The target is a VRR-NUC domain-containing protein, a member of a family of nucleases. The sequence shown may be a single domain of it.

Target sequence: MRIRRKAFSFDRDGYVPTEHEEQAQLIRMVNAAFPRDVAALLWAIPNGGGRHIKTAVDLKREGVRAGVPDLMFAYPHKGYAGLFIEMKRRKGGRISEEQKRYIELLRAQSYAVVVCKGCDEAFRAITSYLGRDAA

The site lies mainly on two helical stretches of the target. One carries Arg28, Met29, Ala32 and Ala33, and the other Asp120, Phe123, Arg124 and Thr127, with loop residues around them. The binder is a nanobody of 115 residues, numbered sequentially along the chain and not by an antibody scheme.

Starting design: EVQLVESGGGLVQAGESLRLSCAASGSISNALYAGWYRQPPGKQREGVAAIFRNDNTMYAESVKGRFAISKANAKNTVYLQMNSLRPEDTAVYYCKVNLSDGSYWGQGTQVTVSS

Co-folded model of the target and the binder:
């Protein structure tokens, strides 16, 4: 069981899932939908996105970089070295200048990069990247 | 555009079973996944079960072992078999289908489980 409630875009009370909730749901969907060895190639990239007390210094020393996409799908396919995914909330998410810079850097190295608003978009992006015969 | 219509809800006693159906107005054989969500009284909508194109399934922990999702592509229908119902399963149940062009939701069907 999820410890946190799943969040929906539904008109009842206006709740919009956080990026964290969307990402966690995407991971569950991918783990369910694909063979284990394929699903295991989708992993989170730690990045600084908000206030960090003393832990932020340690993360930067360990190579965490602001603006790096949230997820890496380490599955080379159709000439791409892999797929990076930037997760955004369904409403209100914007691409920072640092994120734009990393998107360009990654694409120059033959990675696919997509920006997805919510887990449904991200799941479609992964499925589209794999194509119809990805099974 | 696909329309989804849920049916099979109603009032039952704890321990009984219900089977929900979600009929699609068009083909769902190419759906990336289909699922059931529920909104309990006064709470946010939450995921219950999903079935993917490869027939793998995913369940909320609270319903594992009691609920079973299935689909019949030839009938453009998604099912939710709900066994051993409990009062906390009381909710409006919604069908969702995720196609390559977007997500589609049904209107909901009420399930009420009395003690």

None of these binders has been made or assayed, so every structure and outcome here is computed. Each trial changes the incumbent, the best design so far, and is compared with it. The starting design is the first incumbent.

## Trial 1: F52L, N56T, N98S

The binder's Phe52, in CDR2, rests against the target's Met29, Ala32, Ala33 and Phe123. Its Asn56 hydrogen-bonds to the backbone of target Ala32, and its Asn98, in CDR3, to target Arg124.

The variant comes out far behind in the prediction, with no reliable placement on the target. Three contacts are disturbed at once, so no single change can be blamed.

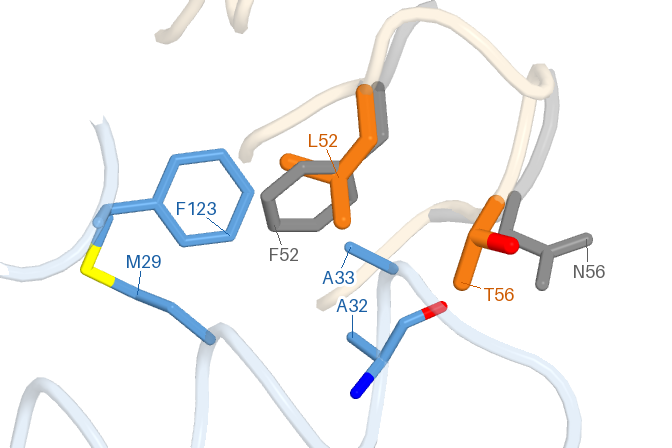
F52L and N56T, overlaid on the incumbent's pose near target Met29, Ala32, Ala33 and Phe123, with old side chains gray, new ones orange and target residues blue. Here and below, any dashes link polar atoms that lie close in one sampled model; the text follows the consensus of the predictions, so the two can differ.

## Trial 2: F52Y, N54D, N56D

The Phe52 ring gains a hydroxyl, while Asn54 and Asn56, which bond to the backbone of target Ala33 and Ala32, become acids.

In the prediction this combination falls far behind and finds no settled pose. Asparagine can donate a hydrogen bond to a backbone carbonyl and charged aspartate cannot, which may contribute.

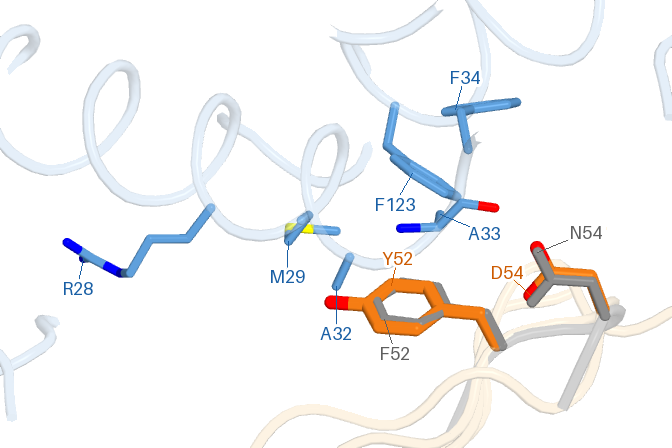
F52Y and N54D, overlaid on the incumbent's pose near target Met29, Ala32, Ala33 and Phe123.

## Trial 3: M58R

Met58, in the binder's CDR2, lies against target Arg28 and Met29.

This one change puts the design far behind in the prediction and leaves its pose uncertain. Methionine can nestle against the nonpolar parts of both neighbors, whereas arginine probably brings an unwelcome positive charge close to Arg28.

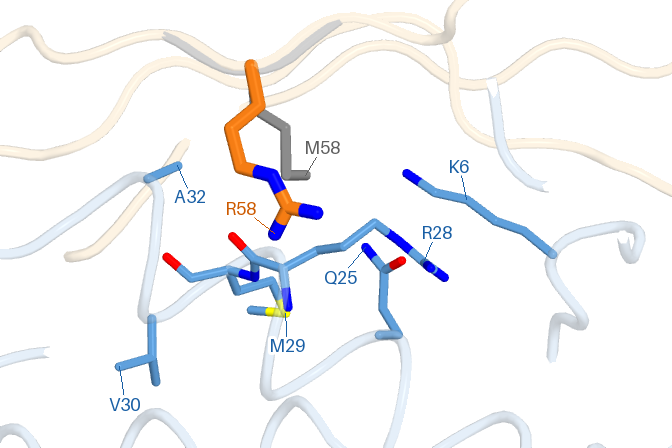
M58R, overlaid on the incumbent's pose near target Gln25, Arg28 and Met29.

## Trial 4: Y33W, F52V, M58T, N98D

Tyr33, in the binder's CDR1, touches target Met29 and Phe123 and hydrogen-bonds to Asp120. It changes together with Phe52 and Met58, which share Met29, and Asn98, the partner of Arg124.

The prediction places the variant far behind, without a trustworthy pose. All three side chains around Met29 change shape, which plausibly spoils the fit there.

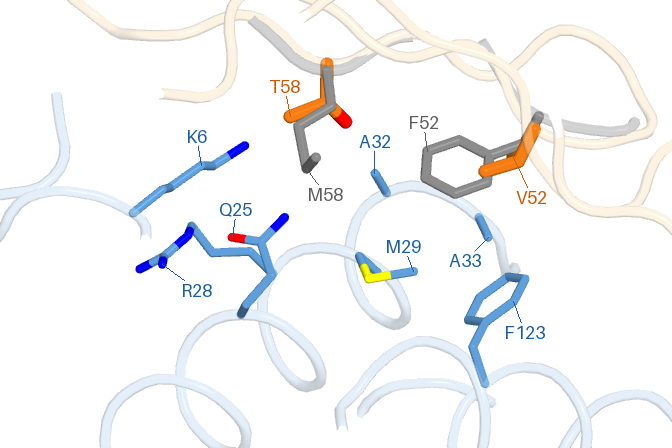
M58T and F52V, overlaid on the incumbent's pose near target Arg28, Met29, Ala32 and Phe123.

## Trial 5: N30S

The binder's Asn30 sits in CDR1 and has no consistent contact with the target.

The serine variant comes out far behind in the prediction, and its placement is unresolved. The contacts do not explain this.

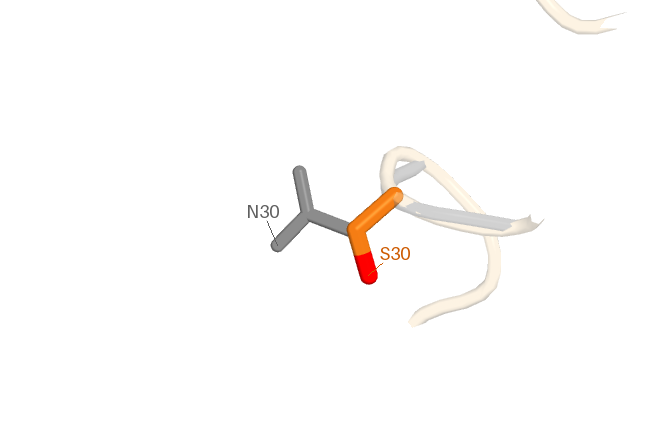
N30S, overlaid on the incumbent's pose, with no target residue near enough to draw.

## Trial 6: L32W, F52V, N54V, M58F

The binder's Leu32 leans on target Phe123, Arg124 and Thr127. Also replaced are Phe52 and Met58, beside target Met29, and Asn54, which bonds to the Ala33 backbone.

No dependable pose emerges, and the design trails far behind in the prediction. All four replacements are hydrophobic, which suggests that nonpolar character cannot stand in for the right shapes and hydrogen bonds.

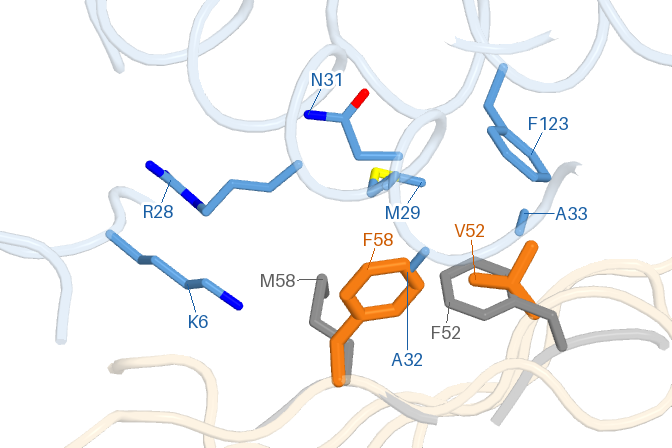
M58F and F52V, overlaid on the incumbent's pose near target Arg28, Met29, Ala32 and Phe123.

## Trial 7: R53G, L99I, S100T, S103A

The binder's Arg53 brushes target Thr127 and Arg132, and Leu99 and Ser100 graze Arg124. Ser103 hydrogen-bonds to target Asp120.

Together the changes come out far behind in the prediction, with no clear docking arrangement. Alanine cannot make the bond to Asp120, and glycine may loosen CDR2, but neither effect is isolated.

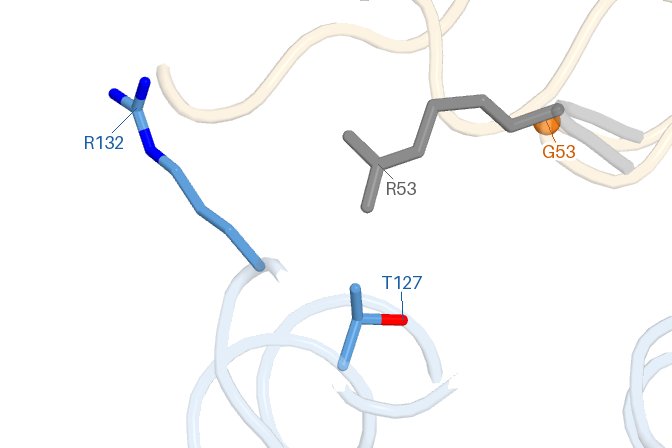
R53G, overlaid on the incumbent's pose near target Thr127 and Arg132.

## Trial 8: L32V, Y33F, N56I, L99F

The binder's Leu32 and Tyr33 both touch target Phe123, and Tyr33 also bonds to Asp120. Asn56 bonds to the target's Ala32 backbone, while Leu99 only skims Arg124.

The result is far behind in the prediction, its pose in doubt. Phenylalanine and isoleucine lack the polar groups behind those two hydrogen bonds, a possible part of the cause.

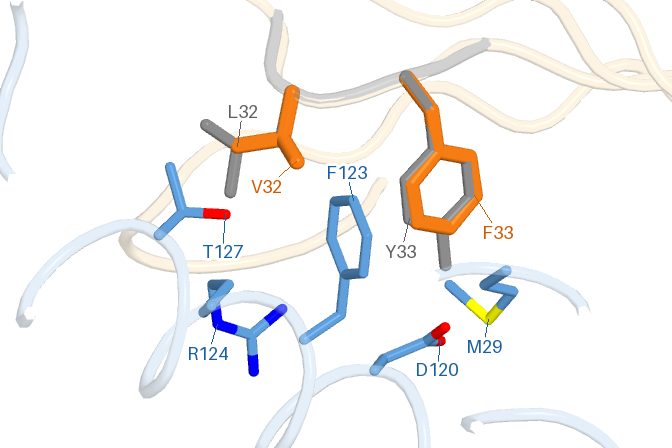
L32V and Y33F, overlaid on the incumbent's pose near target Asp120, Phe123, Arg124 and Thr127.

## Trial 9: F52N

Here only Phe52 changes, the binder's ring spanning target Met29, Ala32, Ala33 and Phe123.

With asparagine the design drops far behind in the prediction and has no credible pose. A small polar amide is probably a poor cover for this nonpolar patch, where the two helical stretches meet.

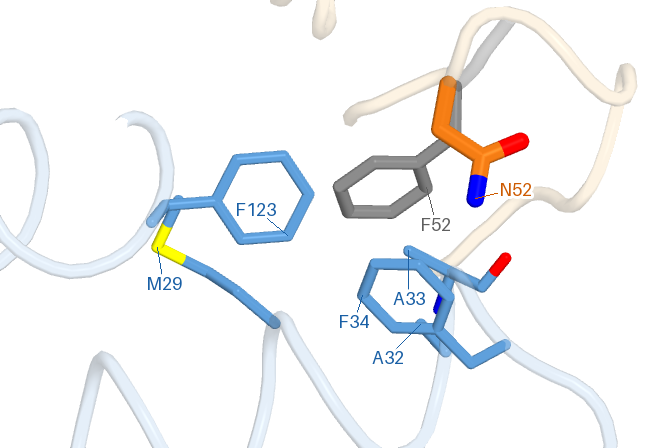
F52N, overlaid on the incumbent's pose near target Met29, Ala32, Ala33 and Phe123.

## Trial 10: Y33M, F52P, G102K

The binder's Tyr33 and Phe52 both rest on target Met29 and Phe123. Gly102, in CDR3, makes only glancing contact with Arg124.

The prediction leaves this variant far behind and cannot place it reliably. Losing both rings is a likely cause, though proline may also distort CDR2 and lysine may repel Arg124.

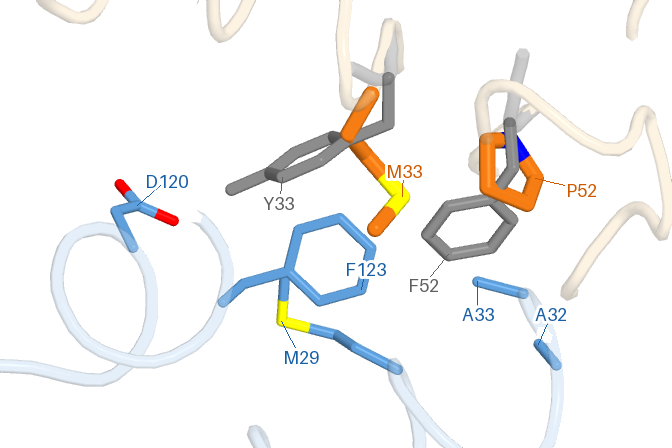
F52P and Y33M, overlaid on the incumbent's pose near target Met29, Asp120 and Phe123.

## Trial 11: N98M

The binder's Asn98 offers its polar amide in a hydrogen bond to target Arg124.

Methionine comes out ahead in the prediction, and the variant becomes the incumbent. Met98 lies against target Asp120, Phe123 and Arg124. The pose shifts, and the binder's Tyr33 loses both its bond to Asp120 and its contact with Phe123.

The broader packing apparently outweighs these losses. Even charged residues have nonpolar stems, and with Phe123 these can form a bed for a hydrophobic side chain.

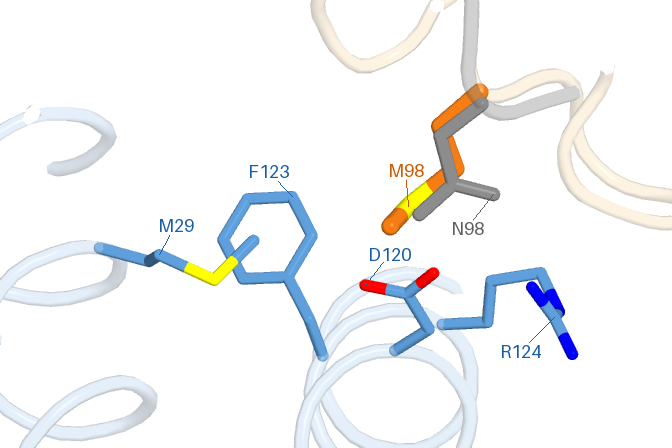
N98M beside target Asp120, Phe123 and Arg124.

## Trial 12: N30S, L32F, L99Q

In the incumbent, Asn30 has no regular partner, Leu32 rests on target Arg124 and Thr127, and Leu99 grazes Arg124.

This set moves ahead in the prediction, and all three changes are carried forward. Phe32 and Gln99 keep their predecessors' partners, and Ser30 brushes target Arg132. As the pose shifts, Tyr33 regains Asp120 and Phe123, and the backbone of the binder's Ser100 bonds to Arg124, while Ser103 lets go of Asp120.

The gain may come from this reseating, and no one change can claim it. N30S fared very badly alone in trial 5, so its effect seems to depend on context.

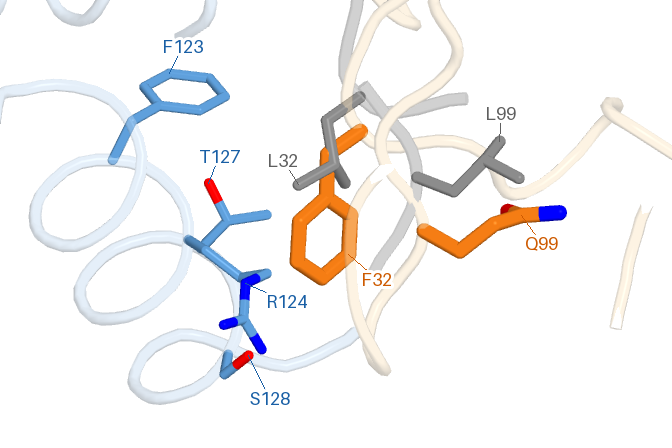
L32F and L99Q near target Phe123, Arg124 and Thr127.

## Trial 13: M98L

The binder's Met98 touches target Asp120, Phe123 and Arg124, and leucine is a shorter, branched alternative.

The two come out about level in the prediction, so the incumbent stays. Leu98 keeps Asp120 and Arg124, while the binder's Phe32 picks up Phe123. Either hydrophobic side chain seems adequate, perhaps because a neighbor can cover what leucine misses.

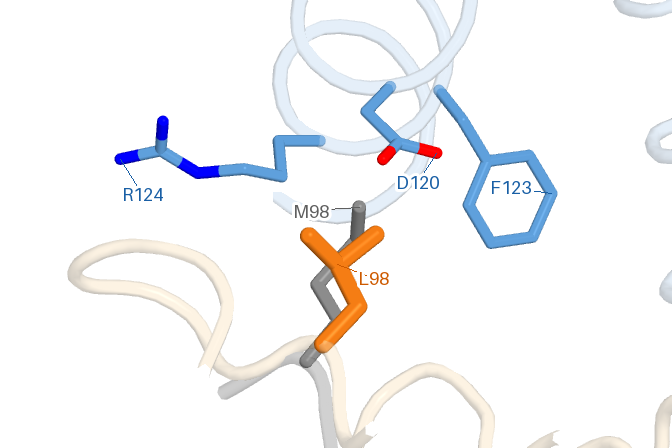
M98L beside target Asp120, Phe123 and Arg124.

## Trial 14: F52K, S100N, G102E, S103D

Phe52 covers the target's patch around Met29. In CDR3, Ser100 bonds through its backbone to target Arg124, Gly102 skims the same residue, and Ser103 now has no lasting contact.

The variant lands far behind in the prediction, with no convincing pose. Lysine on a nonpolar patch is a likely liability, and the new acids might repel target Asp120.

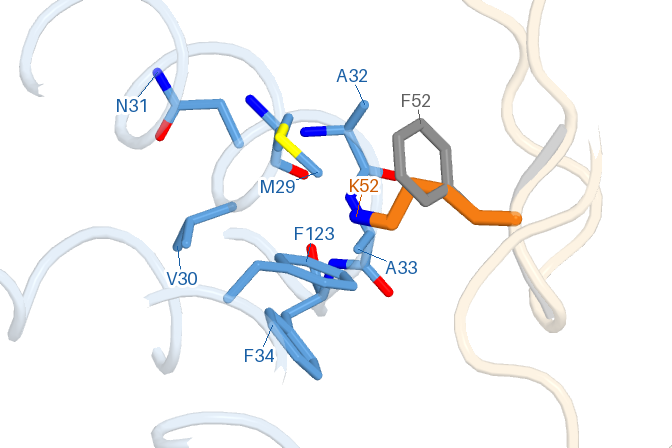
F52K, overlaid on the incumbent's pose near target Met29, Ala32, Ala33 and Phe123.

## Trial 15: F32L, Y33G, F52L

The binder's Phe32 lies on target Arg124 and Thr127. Tyr33 and Phe52 share Met29 and Phe123, with Tyr33 also bonded to Asp120.

Replacing the three rings sends the design far behind in the prediction and leaves its pose undetermined. Earlier incumbents had leucine at 32, so suspicion falls mainly on the other two changes.

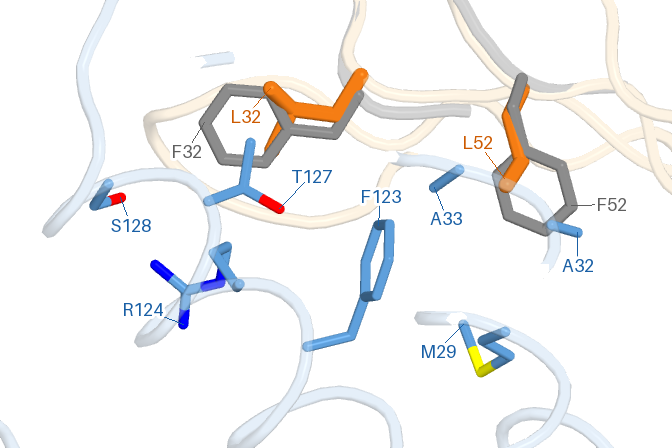
F32L and F52L, overlaid on the incumbent's pose near target Met29, Phe123, Arg124 and Thr127.

## Trial 16: Y33F

This change removes only the hydroxyl of the binder's Tyr33, which touches target Met29 and Phe123 and bonds to Asp120.

Phenylalanine comes out behind in the prediction. Its ring keeps both packing partners, but the hydrogen bond is gone. That bond therefore appears valuable in this pose, although trial 11 advanced without it.

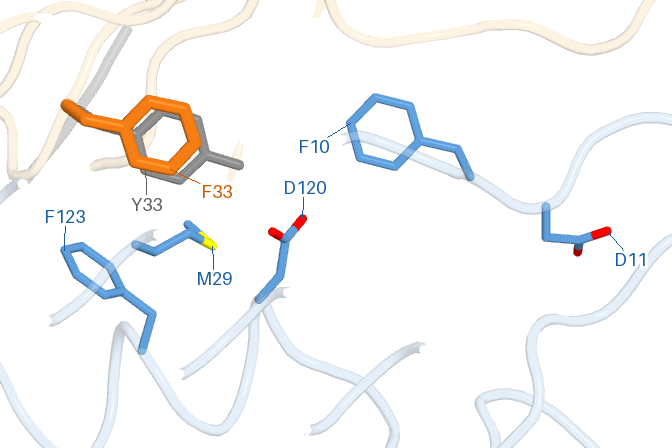
Y33F beside target Met29, Asp120 and Phe123.

## Trial 17: F32L, M98L, Q99R, D101E

The binder's Phe32 rests on target Arg124 and Thr127, and Met98 on Asp120, Phe123 and Arg124. Gln99 and Asp101 only brush Arg124.

The prediction puts this variant ahead, and it becomes the incumbent with all four changes. The pose shifts, and Leu32 adds Phe123 to its contacts while Leu98 gives it up. Arg99 and Glu101 remain at the fringe of Arg124.

The two leucines may fit well as a pair, but M98L alone was neutral, and the contacts do not single out a cause.

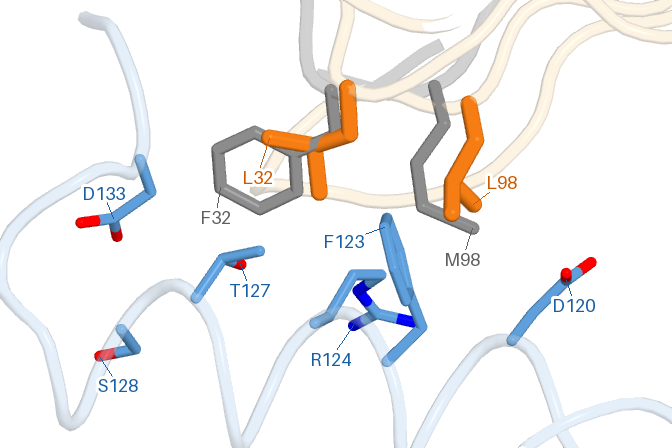
F32L and M98L near target Asp120, Phe123, Arg124 and Thr127.

## Trial 18: S30A

The binder's Ser30 makes no persistent contact with the target in this incumbent.

Alanine comes out roughly even in the prediction and is not adopted. It finds no steady partner either, so the serine hydroxyl seems to matter little.

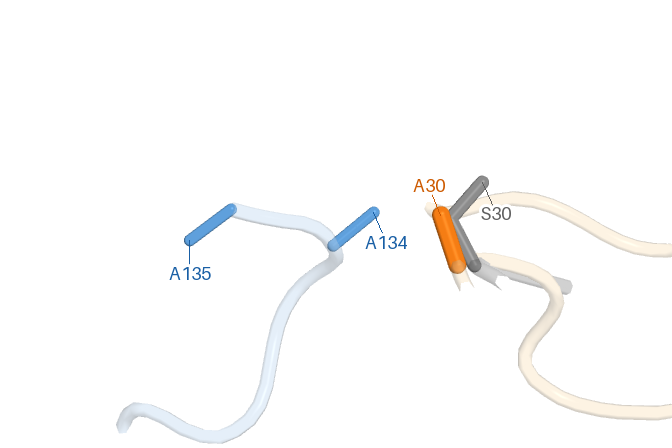
S30A near target Ala134 and Ala135.

## What the predictions favor

The best design is the one from trial 17, which comes out far ahead of the start in the prediction and has a confidently modelled interface. It carries N30S, N98L, L99R and D101E, with position 32 back at leucine.

Final design: EVQLVESGGGLVQAGESLRLSCAASGSISSALYAGWYRQPPGKQREGVAAIFRNDNTMYAESVKGRFAISKANAKNTVYLQMNSLRPEDTAVYYCKVLRSEGSYWGQGTQVTVSS

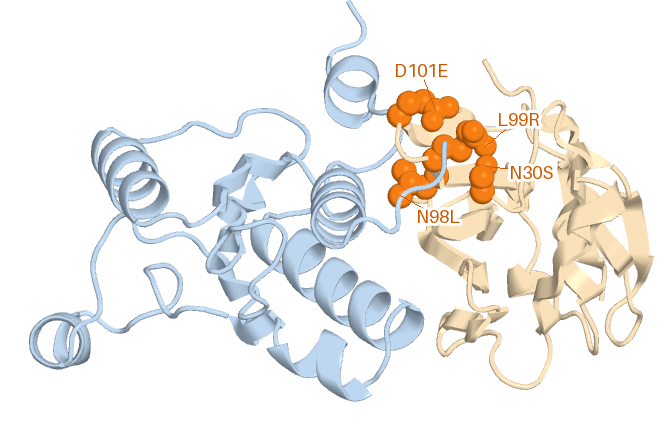
The whole final complex, with the target pale blue, the binder pale orange and side chains that differ from the start as orange spheres.

The predictions favor nonpolar cover for the target's Met29, Ala32, Ala33 and Phe123. The binder's Phe52 spans this patch, and every variant that replaces it falls far behind, though only asparagine is tried alone. Beside it, Tyr33 supplies a ring for Met29 and Phe123 and a hydroxyl for Asp120, while Met58 lies on Arg28 and Met29.

Along the target's Asp120 to Thr127, the favored side chains are hydrophobic: methionine or leucine at binder position 98, and leucine or phenylalanine at 32.

Polar contacts ring this core in the final model, though their individual worth is untested. The binder's Lys96 forms a salt bridge with target Asp120, and the Ser100 backbone bonds to Arg124. Asn54 and Asn56 bond to the target backbone around Ala32 and Ala33, and Arg53 to that of Arg132.

The predictions argue against a small polar residue at binder position 52, arginine at 58 next to target Arg28, and loss of the Tyr33 hydroxyl. They also counsel against replacing several of the residues around target Met29 at once.